Student: What is the target, and where is its site?

Tutor: It is a bacterial cupin domain-containing protein, and the site is a proline-rich loop with its neighbouring strands. Every structure and change in binding here is computed, not measured.

Student: The target's sequence is: MWLFVLTKKINFYFRINSETKIMAVLKFDDVAYEKVKEGLQRKIIHTDNLMSVLIDFSNGPWEVPEPPHSHPHEQTSYVAEGEIIFYCEGEPEQHLKAGDMFAVPSNKKHTIKLLTQKVRLIDSFTPIREDFLKEEKAISSRQ

The starting minibinder, 72 residues long, is: QPIDQQEFAKFFDRYIREQYGMTSDEFSLALWKQMLEETAGKSEEEQQQRYDELLEETRAEVLAAYLKEKAQ

Predicted structure:
Amino acid sequence: MWLFVLTKKINFYFRINSETKIMAVLKFDDVAYEKVKEGLQRKIIHTDNLMSVLIDFSNGPWEVPEPPHSHPHEQTSYVAEGEIIFYCEGEPEQHLKAGDMFAVPSNKKHTIKLLTQKVRLIDSFTPIREDFLKEEKAISSRQ
Amino acid sequence: QPIDQQEFAKFFDRYIREQYGMTSDEFSLALWKQMLEETAGKSEEEQQQRYDELLEETRAEVLAAYLKEKAQ
């Protein structure tokens, strides 16, 4: 059982690494944004088990948060620009601004509301968000 | 007349809690589920449009309450 699970994970990682260019460095001005949907674009850097995502929102403010979502990946986030309200299941909502951080345990429902027109987050995940590396489902993967 | 976005955002969350008995993230999920029921089998664009309409209705309700409170 353990060997079967490990073999599956190893094959998946090798396939992704052989098909995608792994960056050691992301220089902001040298790497193009991936447009996820209107008002949302991102840049991604990752190793085998850690992923960092620079996410730019440009369609704020929002009157309500997006519908909450969850994922098995543990997450930390840094607010690099703008202001948000962060909502996490079972916790009081939090007003966050540039310089602030939040964390999301595995499978905890969470979401945000933008308070400014522009917001930049730096999100980190372990394990990597494989769904962010597949073009055909990029827009719908956030639910 | 411009409104204070931070003050309005705090009022919005309080209003939803007081009037609907839920947090704003629970409320947005409830609206999303209502949209899915109303637009079963429709395109993603039509579903998003319907969700946006439900949001605008809520915004109008909350804004009216906010402006009434500020006038007092």
């Amino acid at each position: 059982m353990w060997l079967f699970v490990l073999t599956k994970k190893i094959n998946f990682y090798f396939r992704i690494n052989s098909e995608t260019k792994i960056m050691a460095v992301l220089k902001f001005d040298d790497v193009a944004y991936e447009k996820v949907k209107e008002g949302l674009q991102r840049k991604i850097i990752h190793t085998d088990n850690l992923m960092s995502v620079l996410i730019d929102f440009s369609n704020g403010p929002w009157e309500v948060p997006e519908p909450p979502h969850s994922h098995p990946h543990e997450q930390t986030s840094y607010v690099a620009e703008g202001e948000i309200i962060f909502y996490c299941e079972g916790e009081p909502e939090q007003h966050l601004k540039a310089g602030d951080m939040f964390a999301v345990p595995s499978n905890k429902k969470h979401t945000i509301k933008l308070l400014t027109q522009k917001v930049r987050l730096i999100d980190s995940f372990t394990p990597i968000r494989e769904d962010f590396l597949k073009e055909e489902k990029a827009i719908s993967s956030r639910q | 007349q411009p409104i204070d976005q931070q003050e309005f955002a705090k009022f919005f969350d309080r209003y939803i809690r007081e009037q609907y008995g839920m947090t704003s993230d629970e409320f947005s999920l409830a609206l999303w589920k209502q949209m899915l029921e109303e637009t079963a089998g429709k395109s993603e664009e039509e579903q998003q449009q319907r969700y946006d309409e439900l949001l605008e209705e809520t915004r109008a309700e909350v804004l009216a309450a906010y402006l009434k409170e500020k006038a007092q």

How do they meet?

Tutor: The binder's first helix sets Q5 against target P61 and F12 against E63. Its second brings D25, S28, L29 and W32 to target V64, P65, P67, P68 and Y87. Its third contributes Y51, L55 and R59.

Student: How does A9Q stack up against the parent, the best design so far?

Tutor: Far behind in predicted binding. Binder A9, in helix 1, has no steady target contact, and with the longer, polar glutamine the binder cannot be placed reliably. Contacts offer no explanation.

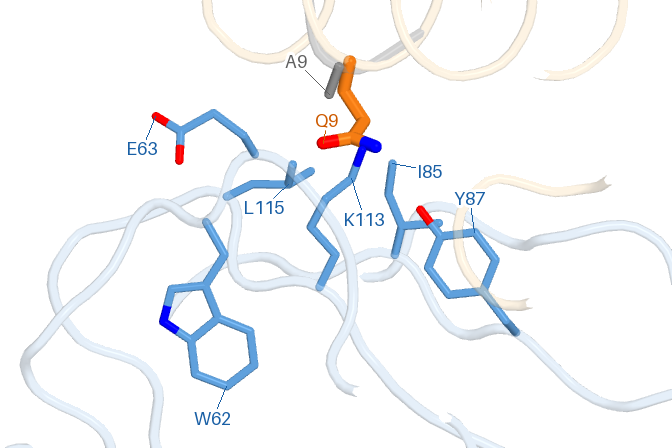
A9Q overlaid on the parent's pose near target W62, E63 and L115, with the old side chain gray, the new orange and the target's residues blue. Here and below, any dashes link polar atoms that lie close in one sampled model; the description keeps to bonds found in a majority of the models.

Student: Does F12M/R17S/W32Y/L55M do anything to binding?

Tutor: Yes, it is predicted to weaken it greatly. In the parent, binder F12, W32 and L55 rest on target E63, P67 and V64 respectively, while R17 has no regular partner. Three packing groups change together and no dependable pose emerges, so none can be singled out.

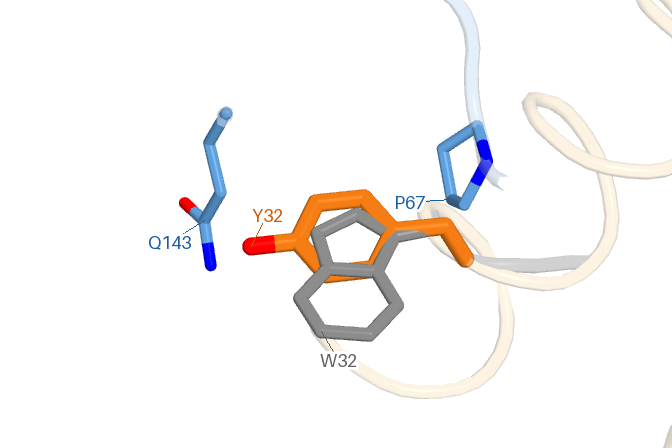
W32Y overlaid on the parent's pose, with target P67 and Q143.

Student: Would A9M count as affinity-maturing?

Tutor: No, predicted affinity erodes sharply, and the binding mode is uncertain. Nonpolar methionine fares like glutamine, so the trouble may be length more than polarity.

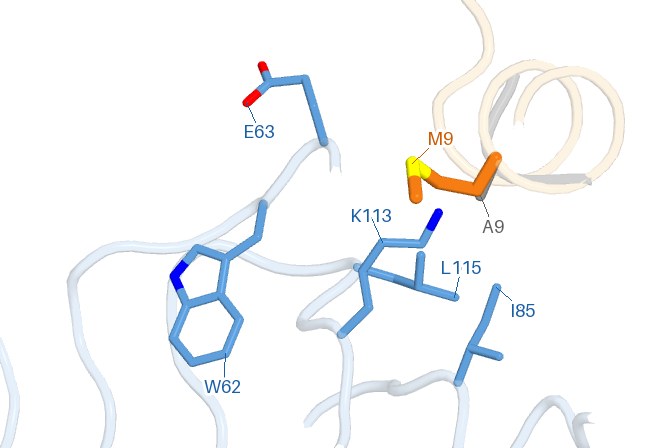
A9M overlaid on the parent's pose, with target W62, E63 and L115.

Student: How does S24V/S28M/W32H/R59K compare with the parent?

Tutor: It is predicted to trail badly. Binder S24 has no steady contact, but S28 meets target V64, W32 covers P67, and R59 forms a salt bridge with E63. Crowding from methionine or histidine's smaller ring could hurt, though with four replacements and no trustworthy pose, that is conjecture.

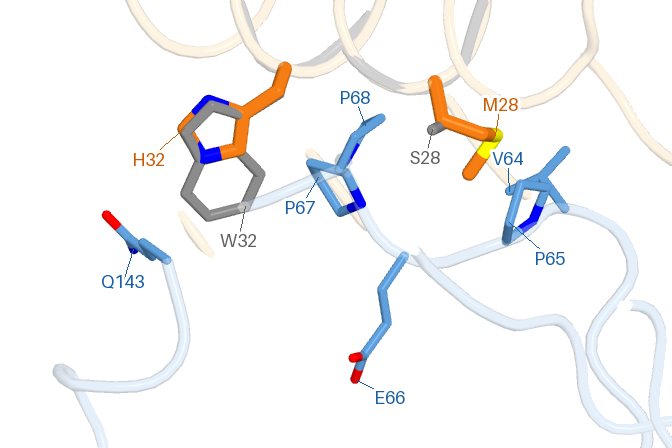
W32H and S28M overlaid on the parent's pose, along target V64 to P68.

Student: Does L29V affect binding at all?

Tutor: Yes, modelled binding weakens. Binder L29 reaches from helix 2 to target P68. Valine may be too short for that, but the variant's placement is unresolved.

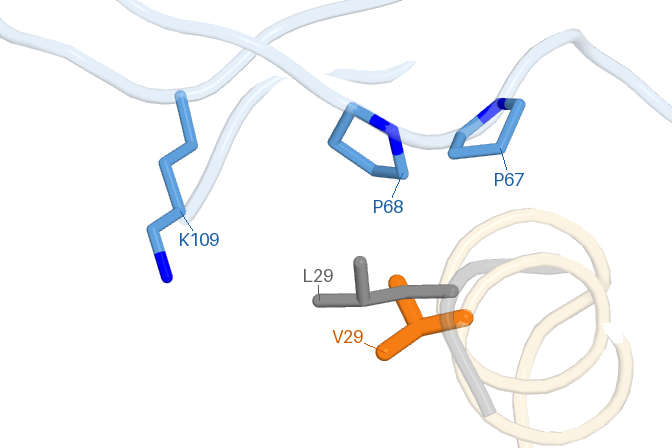
L29V with target P67, P68 and K109.

Student: Would D13K mature affinity?

Tutor: No, expected affinity falls steeply. This reverses a charge on helix 1, where binder D13 has no consistent target contact. The variant lacks a convincing pose, leaving the cause open.

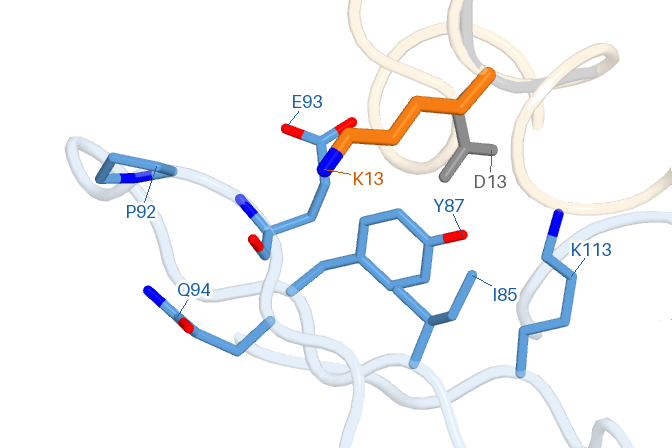
D13K overlaid on the parent's pose, with target Y87, E93 and K113.

Student: Where does Q6E/A9V/F12Y/R17K stand against the parent?

Tutor: Behind it, by prediction. Of these helix 1 residues, only F12 steadily touches the target, at E63, and tyrosine adds a hydroxyl to that ring. Without a reliable pose, the four effects cannot be untangled.

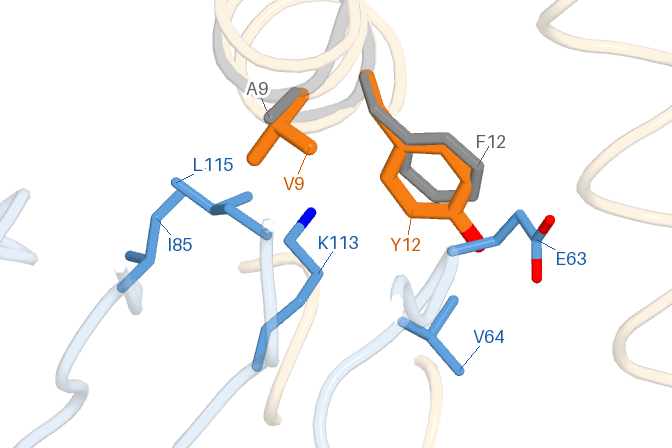
F12Y and A9V overlaid on the parent's pose, with target E63, V64 and L115.

Student: Does D25E change binding?

Tutor: Not really, it is predicted to be neutral, so the starting design remains the parent. The longer acid on helix 2 keeps target Y87 and trades P65 for P68, while binder R59 loses its packing against target E63.

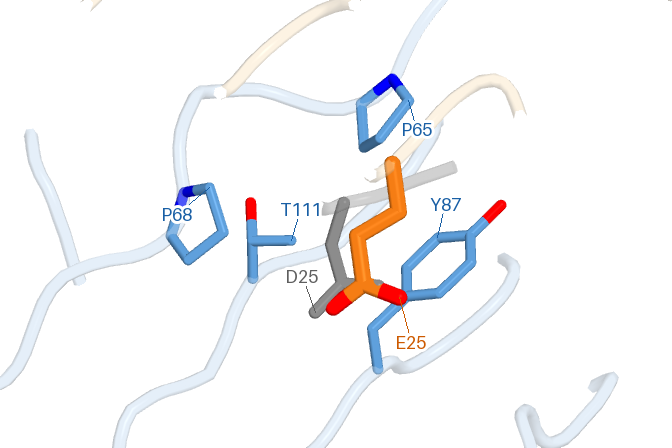
D25E with target P65, P68, Y87 and T111.

Student: Is A9V alone an affinity-maturing replacement?

Tutor: Yes, predicted affinity improves, and this becomes the parent. Where alanine has no steady contact, valine nestles against target P61 and E63. Its compact, branched shape plausibly fills a space that suits neither glutamine nor methionine. Its earlier appearance among three other replacements hides that benefit.

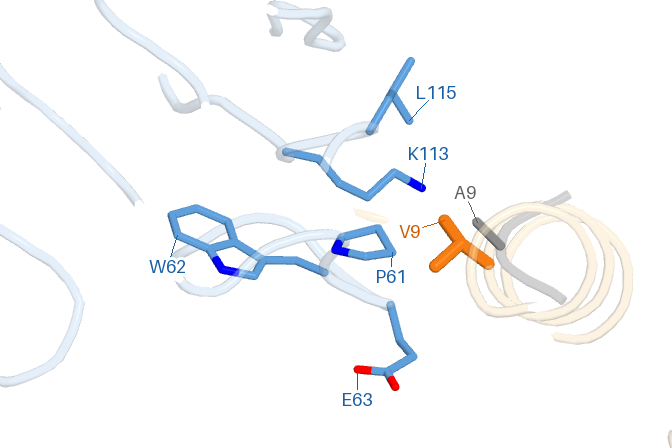
A9V with target P61, W62 and E63, the old binder overlaid on the new pose.

Student: How does L55V measure up to this parent?

Tutor: It falls behind in the predictions. The shorter side chain on helix 3 still meets target V64, but binder S28 slips from target V64 to P65, and binder V9 loses target P61. Trimming here seems to disturb this parent's fit elsewhere.

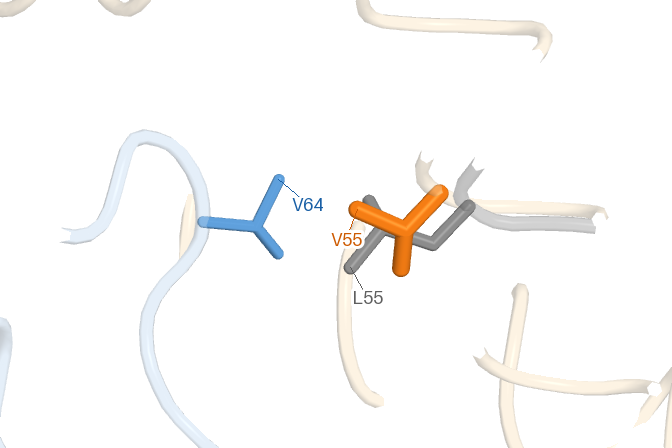
L55V with target V64.

Student: Does Q5Y/F8N/V9Y/R59N make any difference?

Tutor: Yes, computed binding is much weaker, with no credible pose. In the parent, binder Q5, F8 and V9 cover target P61 and E63, and binder R59 pairs with E63's charge. Asparagine cannot keep that salt bridge, and the tyrosines may be too bulky, but neither effect is isolated.

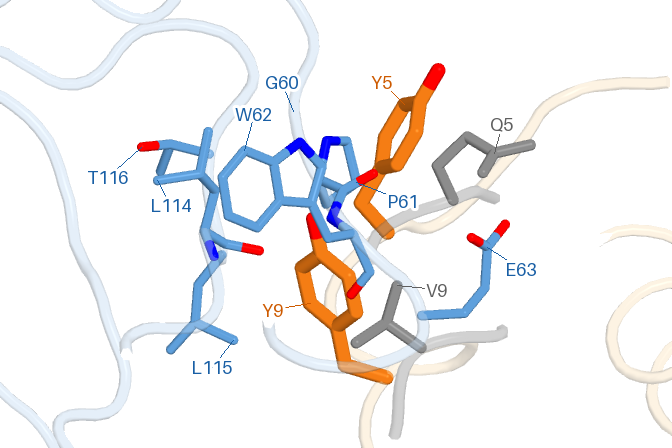
V9Y and Q5Y overlaid on the parent's pose, with target P61, W62 and E63.

Student: Would you call F12Q affinity-maturing?

Tutor: No, expected affinity drops. Binder F12 lays its ring against target E63 and V64, whereas glutamine finds no lasting contact and the binder sits differently. The ring probably helps hold helix 1 against the loop.

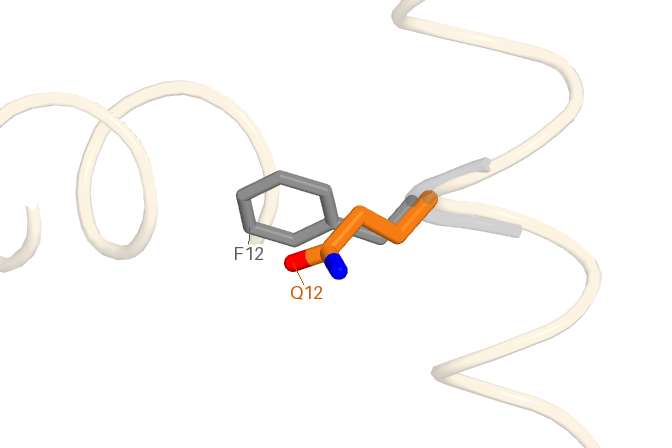
F12Q with the old binder overlaid on the new pose and no target residue near enough to draw.

Student: How does D25M stack up against the parent?

Tutor: Far ahead in predicted binding, and it is carried forward. Binder D25 touches only target Y87; methionine spreads across P65, I85, Y87, E93 and T111. Since glutamate brings no gain in the earlier step, a flexible nonpolar chain seems to suit this largely hydrophobic patch. The pose also shifts: binder Q5 gains hydrogen bonds to the target backbone at N59 and P61, and binder Q6 meets P61. Binder S24 loses its packing on target P65, and S28 its hydrogen bond there.

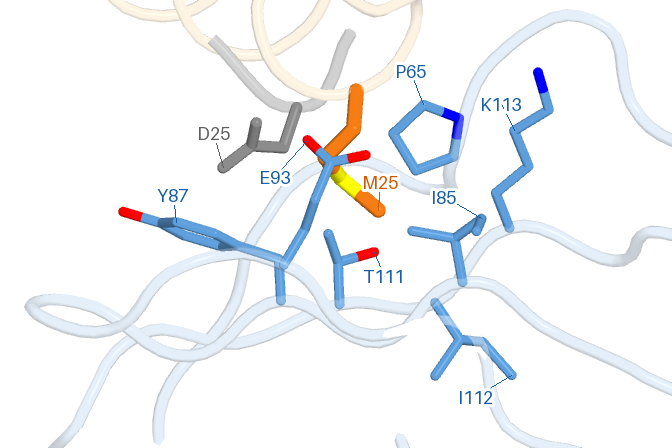
D25M with target P65, I85, Y87, E93 and T111.

Student: Does W32V do anything to binding?

Tutor: Yes, modelled binding weakens greatly. The tryptophan on helix 2 spans target P67 and P68, while valine reaches only P67. Prolines stack well on aromatic faces, so losing that broad surface is the likely cost.

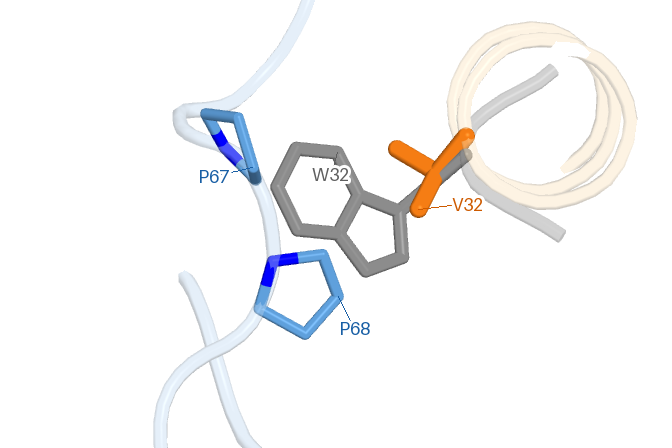
W32V with target P67 and P68.

Student: Would Q5I/Q6M/E26D/E44I mature affinity?

Tutor: No, predicted affinity erodes badly, and the pose shifts. Binder I5 still touches target P61 but cannot make glutamine's hydrogen bonds, and position 6 moves from target P61 to L115. Binder D26 swaps an unfavourable approach to target E93 for a salt bridge with K109, and I44 meets target A138 where E44 only grazes R142. Losses may outweigh these gains: binder V9 also leaves target W62 and E63, and binder T23 stops hydrogen-bonding to target E93. No single replacement can be blamed.

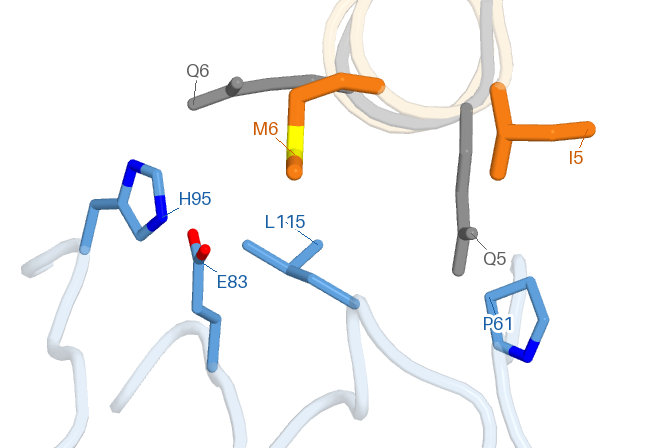
Q5I and Q6M with target P61 and L115, the old binder overlaid on the new pose.

Student: Where does P2E/S28G/D52Y/L55V stand against the parent?

Tutor: Ahead, by prediction, so it becomes the parent. Binder position 2, in a loop, has no steady contact either way. On helix 3, Y52 reaches target P67, which aspartate does not, and V55 keeps target V64. Glycine only brushes target V64 and P65, where serine rests against both. Binder Y51 gains a hydrogen bond to target P65's backbone, and binder Q5 trades its bond to target N59 for one to E63. Since L55V alone hurts an earlier parent, its companions may compensate or let the loop settle closer, but the credit cannot be divided.

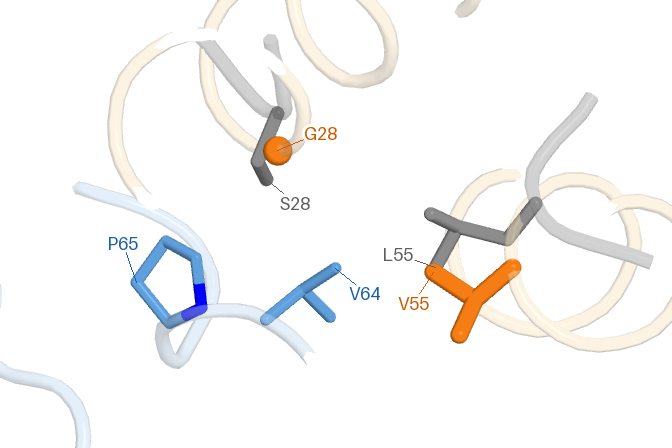
S28G and L55V with target V64 and P65.

Student: Does L29H affect binding?

Tutor: Yes, computed binding weakens. Binder L29 bridges target P68 and Y87; the more polar histidine keeps only Y87. Binder T23 also loses target E93, although binder Y52 gains a hydrogen bond to target E66. Given valine's result too, this position seems to need leucine's nonpolar reach.

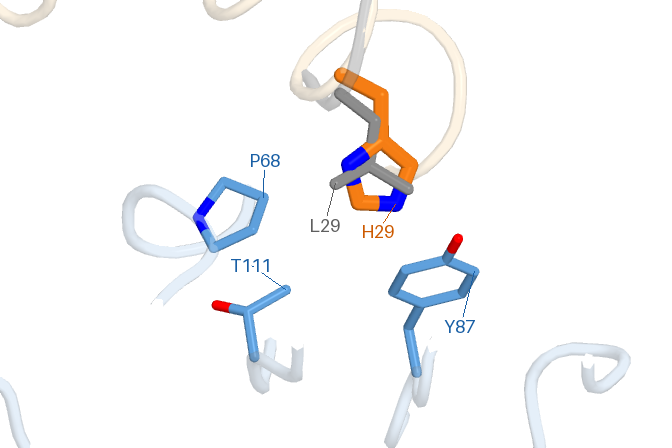
L29H with target P68, Y87 and T111.

Student: Which design is best overall?

Tutor: The one carrying P2E/A9V/D25M/S28G/D52Y/L55V, predicted to bind far better than the start, with a confidently modelled interface. Its sequence is: QEIDQQEFVKFFDRYIREQYGMTSMEFGLALWKQMLEETAGKSEEEQQQRYYELVEETRAEVLAAYLKEKAQ

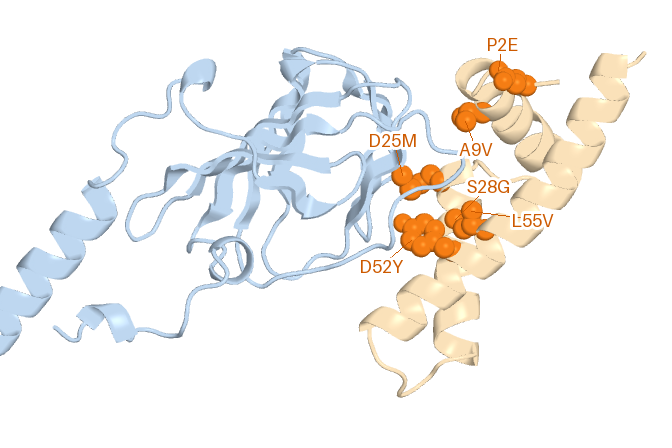
The final complex, with the target pale blue, the binder pale orange and side chains that differ from the start as orange spheres.

Student: So what does this target want from a binder?

Tutor: The predictions favour nonpolar cover for the loop and adjoining strands: binder M25 over target P65, I85 and Y87, binder L29 across target P68 and Y87, and binder W32 on target P67 and P68, with the aromatic Y51 and Y52 beside it. Along target P61 to V64, they favour a compact V9 and the ring of F12. Binder Q5's hydrogen bonds and the salt bridges from binder R59 and D13 to target E63 and K113 look worth keeping, though their separate contributions are less certain. The predictions argue against long side chains at binder position 9, glutamine at 12, lysine at 13, an acid at 25, and shrinking 29 or 32.